# Reshaping a nanobody against a Stentor HMG box protein

Our target was the HMG box domain-containing protein from Stentor coeruleus.

Target sequence: MKAPKKPLSAFMIFSIEKRQDVAQEHPEFRANDILKTIALMWKNMSDDEKHVYNQLQKEGRQAYEQEIAVYNQKNMNANIRATNNQRGNDDDSDDYDAC

Starting nanobody, numbered sequentially along the chain: EVQLVESGGGLVQAGDSLRLSCTASGRTGLIKNMAWFRQAPGKEREFVSVINASSGSTDYADSVRGRFSISADSAKNTVYLQMNSLKPEDTAVYYCAVIWIIRPSMGNDPDGYDHWGQGTQVTVSS

Predicted starting complex, target first:
């Protein structure tokens, strides 16, 4: 199974959302010009304007923390099963793995 | 917010084909994946297919692999589910769903999906 991807920063979320709009408004822009424009927009935004992106970052981090915990538990169980195939022992797992 | 509208459902015979559409509107710039789920009477909602909006990478439930095909038209914010060789077992309400870019995985678990359409009925008679 694949490891969950690391969470996005608030700026990265803003950048993803705005990239298409900036590109459409400025067909002549190269990628670097688009990036510079987005960075300037972000820099000039107030804390209130950034709030929705900070909340999205928080939600994404919370989701990541839940999924990485499950991912790590499954990898630990796979390693324990391979080791315990000879012994039937599972003493280094967390409470969910106690069975 | 994002609104999802499914269309293309109907009554068909076993062996027939049907094409479903799902169009997203509103705040679509943060969509990571668009997926199809289905729910037959008396059963839990199950994963059918998913497409990553950025890469075009796809996945399918084993029960539909080789028969169903998911595709996207990013200019229209629309995904399609081409359903071939339909069986009575495919009878269900089909739901379109999206995951936001902030979610870490594609997931086959409906609990991980952020927004859902109203569903479109597909009925396959024998």
């Amino acid at each position: 199974m694949k490891a969950p991807k690391k969470p996005l920063s608030a700026f990265m979320i803003f950048s993803i959302e705005k990239r298409q709009d900036v590109a459409q408004e400025h067909p002549e822009f190269r990628a670097n010009d688009i990036l510079k424009t987005i960075a300037l927009m972000w820099k000039n935004m107030s804390d209130d304007e950034k709030h929705v992106y900070n909340q999205l970052q928080k939600e994404g981090r919370q989701a990541y923390e839940q999924e990485i915990a499950v991912y790590n538990q499954k990898n630990m169980n796979a390693n324990i099963r391979a080791t315990n195939n000879q012994r039937g022992n599972d003493d280094d797992s967390d409470d969910y793995d106690a069975c | 917010e994002v609104q999802l509208v499914e269309s293309g459902g109907g009554l068909v015979q076993a062996g027939d084909s049907l094409r479903l559409s799902c169009t997203a509107s509103g705040r679509t710039g943060l969509i990571k994946n668009m997926a199809w789920f289905r729910q037959a009477p008396g059963k839990e909602r199950e994963f059918v297919s998913v497409i990553n909006a950025s890469s075009g990478s796809t996945d399918y439930a084993d029960s539909v692999r080789g028969r169903f095909s998911i595709s996207a038209d990013s200019a229209k914010n629309t995904v399609y589910l081409q359903m071939n060789s339909l069986k009575p077992e495919d009878t269900a309400v089909y739901y379109c769903a999206v995951i936001w870019i902030i979610r870490p995985s594609m997931g086959n678990d409906p609990d991980g999906y952020d927004h859902w359409g109203q569903g479109t009925q597909v009925t396959v008679s024998s």

Every structure here was computed, and every outcome reflects a prediction about the interface rather than a measured affinity.

## Trial 1: G29L, P104I and S105L

We began with G29L, P104I and S105L in the nanobody, and the modelled interface deteriorated. In CDR3, P104 had rested against target A63 and E67, while S105 hydrogen-bonded to that glutamate. G29, in CDR1, had grazed target I16 and E17. The variant could not be placed reliably. Leucine lacks serine's hydroxyl, which may have contributed. The starting design remained our template, the best design so far on which each trial was built.

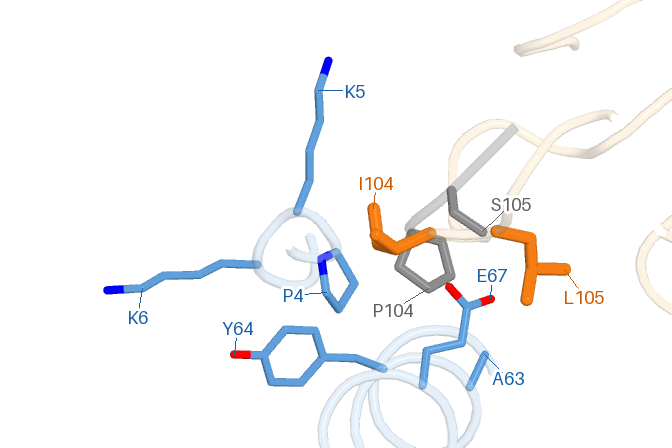
P104I and S105L overlaid on the earlier pose near target P4, K5, A63 and E67, with old side chains gray, new ones orange and target residues blue. Only one of the repeated predictions is pictured each time, with dashes for its possible hydrogen bonds; the description keeps to bonds found in a majority of the models.

## Trial 2: N52S, I101V and M106R

With N52S, I101V and M106R, the nanobody was predicted to bind more tightly, and this became the template. In CDR3, I101 had touched target L8, and the smaller valine met both L8 and I16. Binder positions 52, in CDR2, and 106, in CDR3, made no lasting contact before or after. Valine may have fitted that hydrophobic patch better, though it was not tested alone.

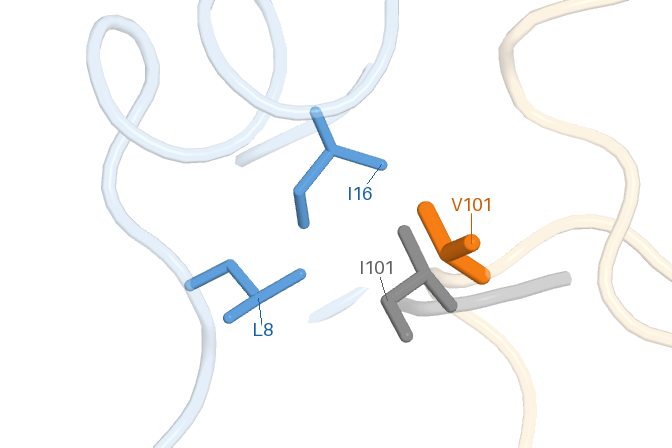
I101V beside target L8 and I16.

## Trial 3: W100L, G107S, D109N and D111E

Next came W100L, G107S, D109N and D111E, all in CDR3, and the modelled interface improved greatly. Curiously, W100 had leaned on target L56, whereas none of the new residues held a steady contact.

The gains lay elsewhere. Binder R27 reached target V52, and binder P104 met target P4 and formed a backbone-to-backbone hydrogen bond with K5. Perhaps the altered loop seated more closely. All four mutations were carried forward.

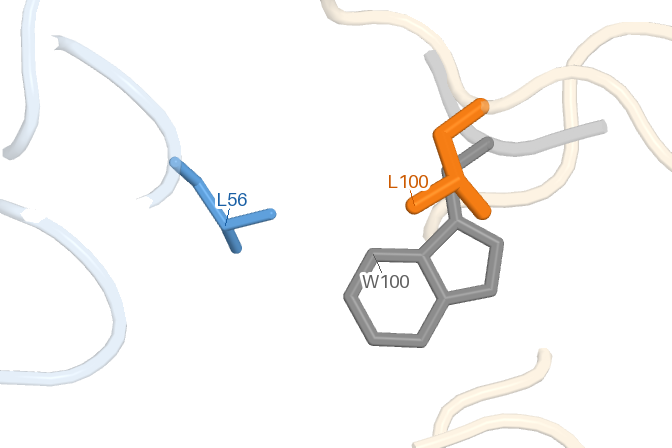
W100L beside target L56.

## Trial 4: I102V, S107I and G112S

I102V, S107I and G112S made the nanobody far less likely to bind, by the model, and left no dependable pose. Of these CDR3 residues, only I102 had engaged the target, lying across the helical residues I13, L56, E59 and G60. Trimming a methyl group may have loosened that fit, although the other mutations could have disturbed the loop. We kept the template.

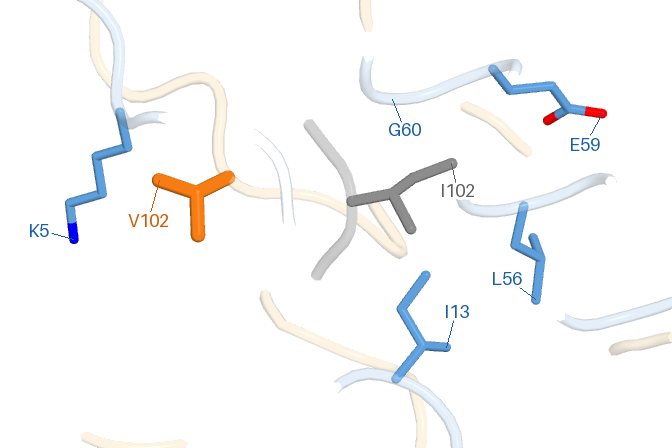
I102V overlaid on the earlier pose, among target I13, L56, E59 and G60.

## Trial 5: V101T, I102T, P104R and S105N

After V101T, I102T, P104R and S105N, predicted binding was much weaker, so the template stood. This stretch had covered target L8, I13, I16 and L56, with binder P104 nestled among target P4, A63, Y64 and E67, and binder S105 hydrogen-bonded to that glutamate. No convincing complex emerged. Polar and charged side chains were plausibly poor partners for so much nonpolar surface.

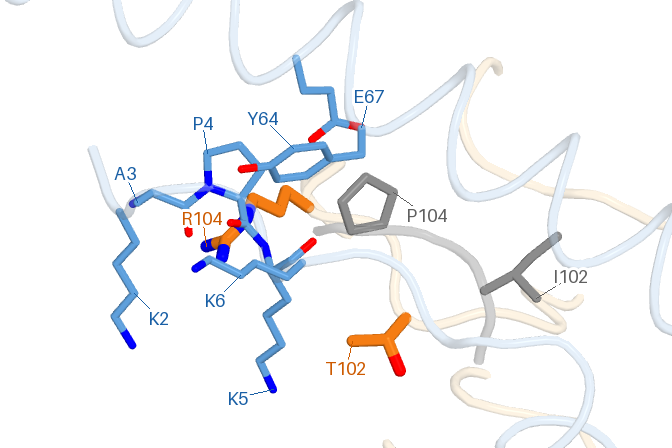
P104R and I102T overlaid on the earlier pose, with target P4, K5, Y64 and E67.

## Trial 6: R27D

R27D alone made the modelled interface deteriorate sharply, and it was dropped. This CDR1 arginine had formed a salt bridge with target E17, hydrogen-bonded to Y53 and lain against V52. The variant's placement was uncertain, but the chemistry suggested a reason: aspartate is much shorter, and would bring a negative charge toward a glutamate.

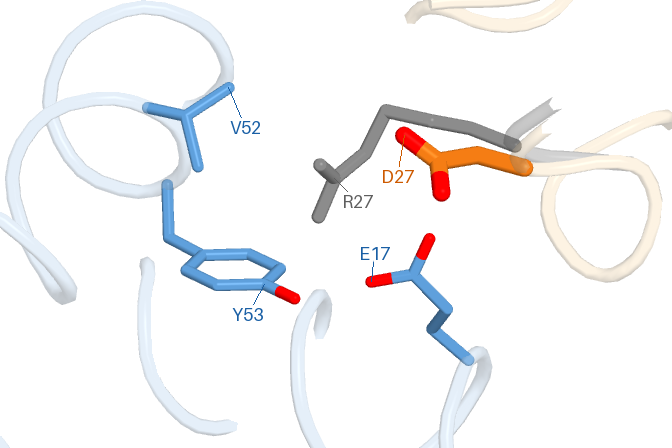
R27D overlaid on the earlier pose, facing target E17, V52 and Y53.

## Trial 7: R27S, L30F, I102W and P104W

The variant carrying R27S, L30F, I102W and P104W was predicted to bind far more weakly, and had no reliable pose. Serine could not reproduce the salt bridge to target E17. Meanwhile, large rings replaced binder L30, which had rested on target I13 and E17, and the closely fitted I102 and P104. Crowding may have added to the loss of charge. The template was unchanged.

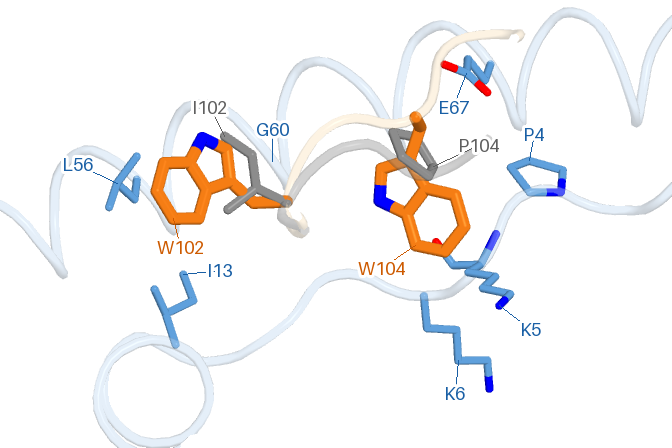
I102W and P104W overlaid on the earlier pose, near target P4, I13, L56 and E67.

## Trial 8: D114S

With the single mutation D114S, binding became far less likely, by the model. Neither aspartate nor serine at this CDR3 position touched the target steadily, yet the nanobody shifted its pose. Direct contacts did not explain this; the aspartate may have helped shape the loop. It stayed in the template.

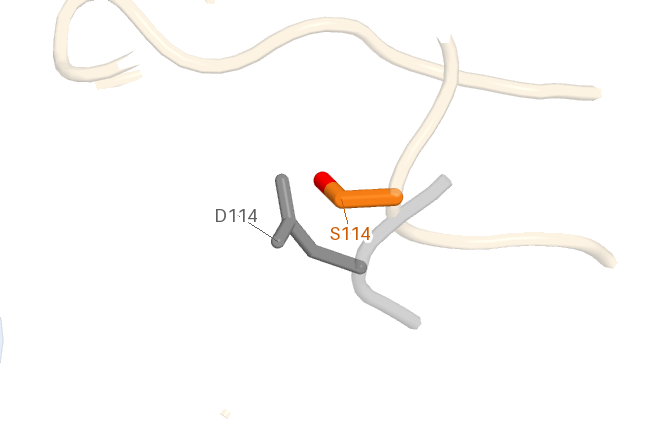
D114S, with no target residue near enough to draw.

## Trial 9: L30K, L100I and P104V

L30K, L100I and P104V brought a large deterioration in the modelled interface and were set aside. The nanobody could not be positioned with confidence. Lysine put a charge where leucine had covered target I13, and valine removed the proline ring that had fitted between target P4 and Y64. Either could have mattered, as could an indirect effect from binder position 100, which had lacked a stable contact.

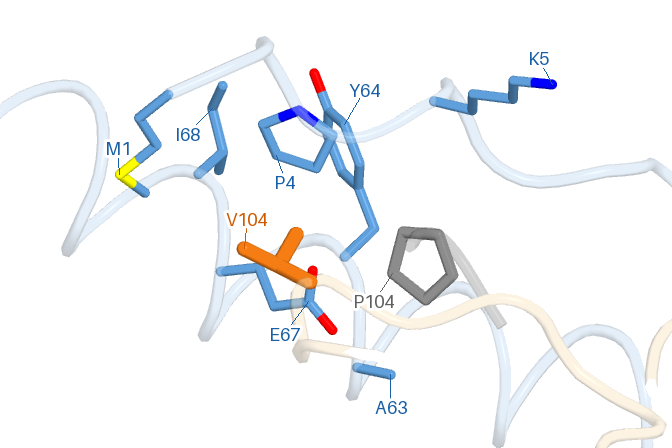
P104V overlaid on the earlier pose, among target P4, K5, A63, Y64 and E67.

## Trial 10: K32A

Then came K32A, in CDR1, and the nanobody was more likely to bind, by the model. Neither side chain made a persistent target contact. Elsewhere, binder R106 now sat near target K5, a pairing of positive charges that hardly explained the gain. The effect was presumably indirect, and A32 joined the template.

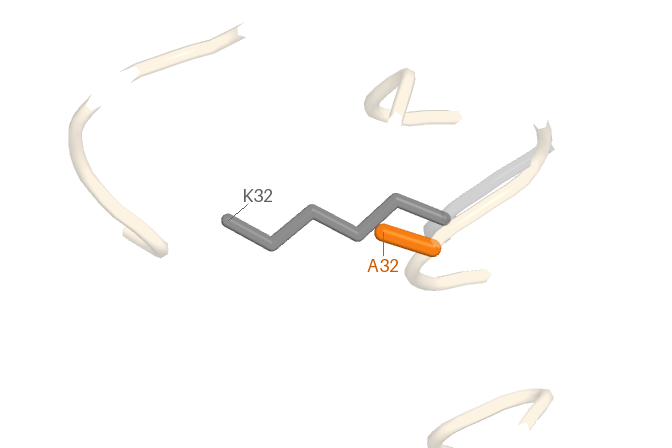
K32A, with no target residue close enough to show.

## Trial 11: G29A, A53W, I102V and D114S

Together, G29A, A53W, I102V and D114S greatly weakened predicted binding. Binder A29 now pressed on target E17, V102 still met target I13 and L56, and the CDR2 tryptophan found no steady partner. But binder P104 lost target P4 and Y64, along with its backbone bond to K5. D114S had been costly alone, so it was a reasonable suspect. None was retained.

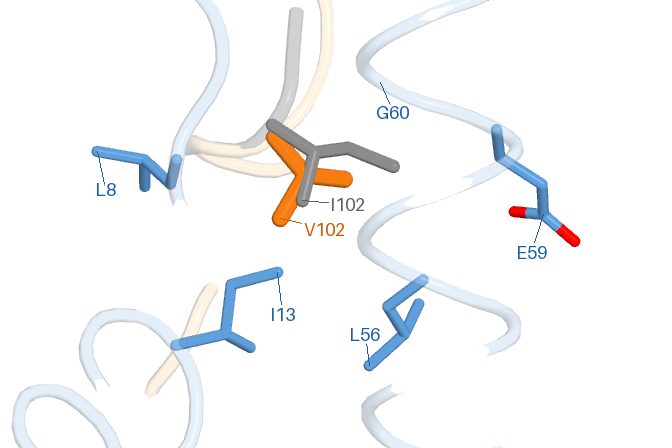
I102V among target L8, I13, L56, E59 and G60.

## Trial 12: L30S, I102V, R103A and P104S

With L30S, I102V, R103A and P104S, the modelled interface deteriorated severely, leaving no trustworthy pose. In the template, which we kept, L30 covered target I13, I16 and E17, and R103 formed a salt bridge with target E59. Alanine removed that charge, while the other mutations reduced nonpolar surface. Several footholds probably suffered at once.

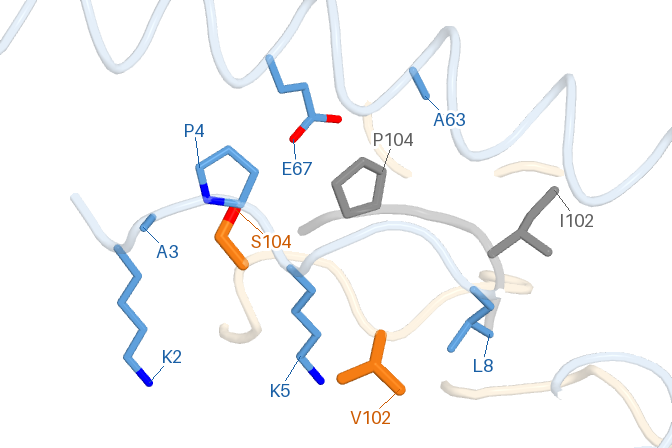
P104S and I102V overlaid on the earlier pose, near target P4, K5, L8, A63 and E67.

## Trial 13: R27N, G29A, L30Q and V101S

R27N, G29A, L30Q and V101S left the nanobody much less likely to bind, by the model, with its placement unresolved. Asparagine lacked the charge that had paired with target E17. Binder L30 and V101 had shared target I16, and making both polar probably left that hydrophobic patch poorly covered. The template stayed.

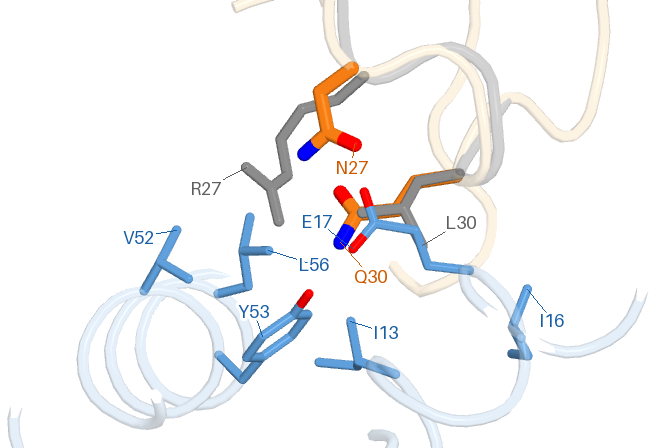
L30Q and R27N overlaid on the earlier pose, beside target I13, I16, E17 and Y53.

## Trial 14: L30Y, R103W and P104F

For L30Y, R103W and P104F, the prediction was much weaker binding, so none was adopted. No credible pose was found. Tryptophan could not replace the salt bridge to target E59, and the other rings may have been too bulky for the sites beside target I13 and Y64 that leucine and proline had filled.

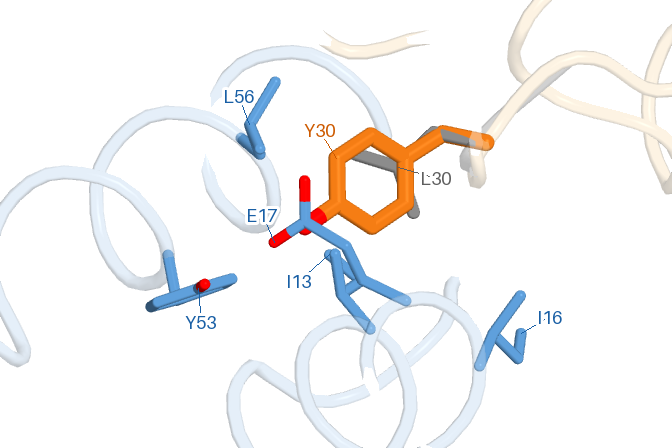
L30Y overlaid on the earlier pose, near target I13, I16, E17, Y53 and L56.

## Trial 15: S54R, R103S, R106G and D114S

Following S54R, R103S, R106G and D114S, the modelled interface deteriorated markedly. The new CDR2 arginine approached target R19, a like charge, where serine had made no steady contact. Binder position 103 traded its salt bridge with target E59 for a glancing touch on K5, and position 106 no longer neighboured that lysine. The pose moved, and binder R27 lost target V52. With D114S also present, we could not simply blame the interface charges. The template held.

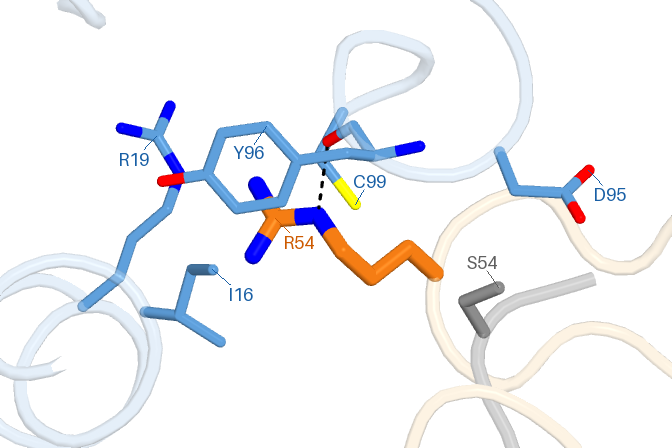
S54R with target I16, R19, D95, Y96 and C99.

## Trial 16: R106G

On its own, R106G was predicted to weaken binding greatly. Arginine had sat close to target K5, and glycine made no lasting contact, so a possible repulsion had gone. The contacts therefore offered no explanation. Glycine may have made CDR3 too flexible, and R106 remained in the template.

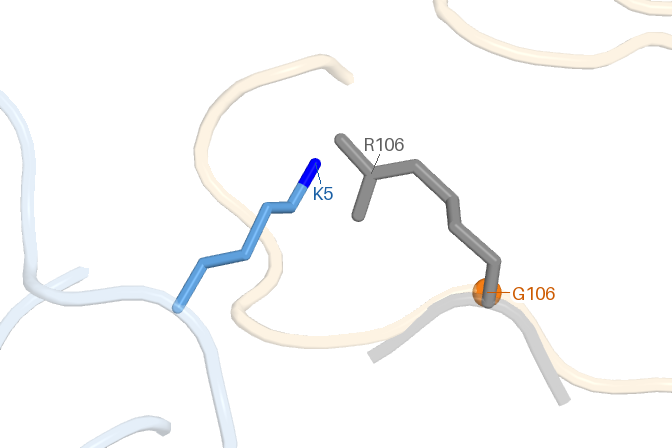
R106G beside target K5.

## Trial 17: R27K, V101T, I102Y and P104T

The combination R27K, V101T, I102Y and P104T was far less likely to bind, by the model, and was discarded. Its pose was uncertain. Lysine preserved the charge but not the arginine geometry that had served target E17 and Y53. The CDR3 mutations also brought hydroxyl groups to positions facing target L8, L56 and P4, so we could not judge lysine separately.

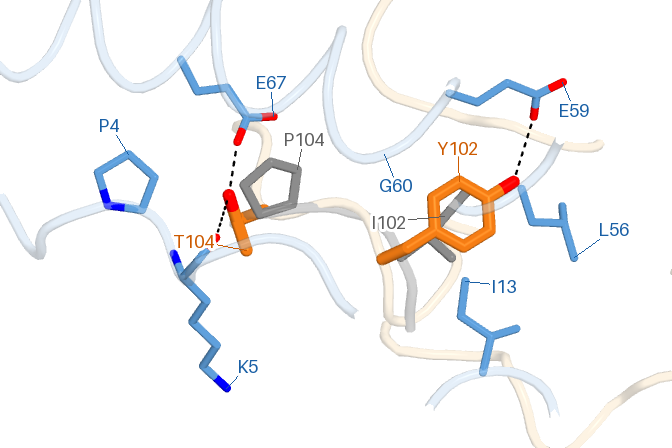
P104T and I102Y with target P4, K5, I13, L56 and E67.

## Trial 18: G29S

With G29S alone, the modelled interface deteriorated steeply. Glycine had only brushed target I16 and E17, whereas serine settled against E17. Over in CDR3, however, I102 lost target L56 and P104 lost its backbone bond to target K5. Even a small side chain here apparently could unsettle distant contacts, and the template kept glycine.

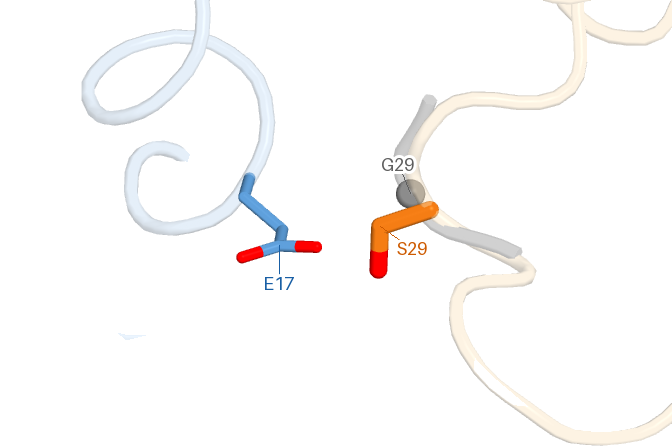
G29S beside target E17.

## Trial 19: G29S, S55G, V101I and I102T

G29S, S55G, V101I and I102T gave weaker predicted binding and were not kept. This time binder S29 only grazed target E17. Binder I101 retained target L8 and I16, and position 55 still had no steady partner. But T102 held target I13 without L56, and binder L30 lost target I16. Thinner hydrophobic coverage was a plausible cause, though why the setback was smaller than with G29S alone was unclear.

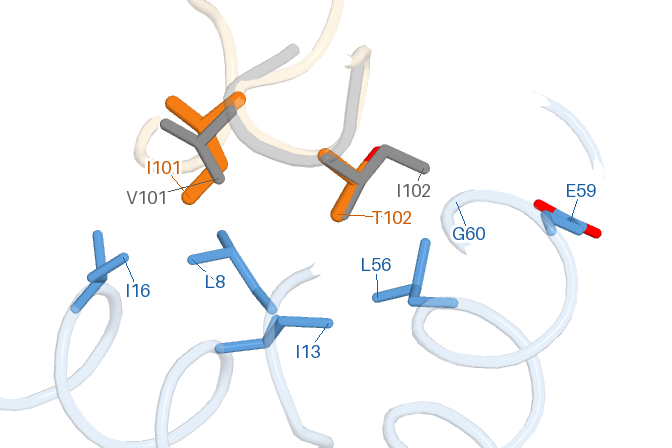
I102T and V101I among target L8, I13, I16 and L56.

## The final design and what the predictions favored

The best design was the template from trial 10, carrying K32A, N52S, W100L, I101V, M106R, G107S, D109N and D111E. Its interface was confidently modelled, and it was predicted to bind far more tightly than the starting nanobody.

Final sequence: EVQLVESGGGLVQAGDSLRLSCTASGRTGLIANMAWFRQAPGKEREFVSVISASSGSTDYADSVRGRFSISADSAKNTVYLQMNSLKPEDTAVYYCAVILVIRPSRSNNPEGYDHWGQGTQVTVSS

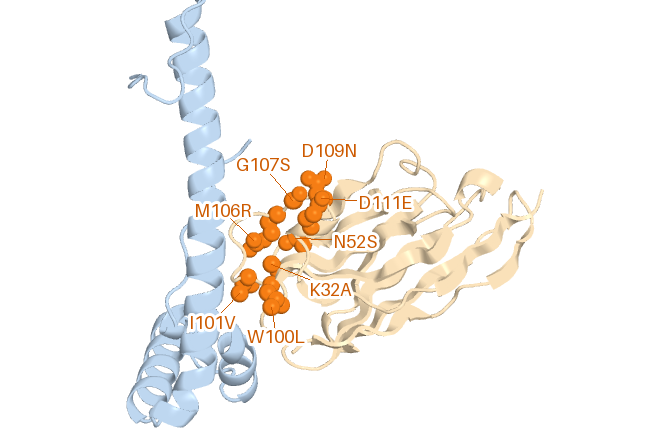
The whole final complex, with the target pale blue, the binder pale orange and side chains that differ from the start as orange spheres.

So what did this target want? The predictions favored medium-sized aliphatic side chains at binder positions 30, 101 and 102, covering target L8, I13, I16 and L56. They favored proline at 104, fitted among target P4, A63, Y64 and E67, with its backbone bonded to K5. Around these sat polar partners: binder R27 for target E17 and Y53, binder R103 for target E59, and binder S105 for target E67. Of these positions, only 27 was tested alone.

Single mutations also showed a predicted preference for binder G29, A32, R106 and D114, although none formed a substantial favorable contact with the target. The predictions disfavored aspartate at 27, serine at 29 or 114, glycine at 106, and combinations that put polar groups or large aromatic rings at the hydrophobic positions. What they favored was keeping the chemistry of the main contacts while adjusting the loop residues around them.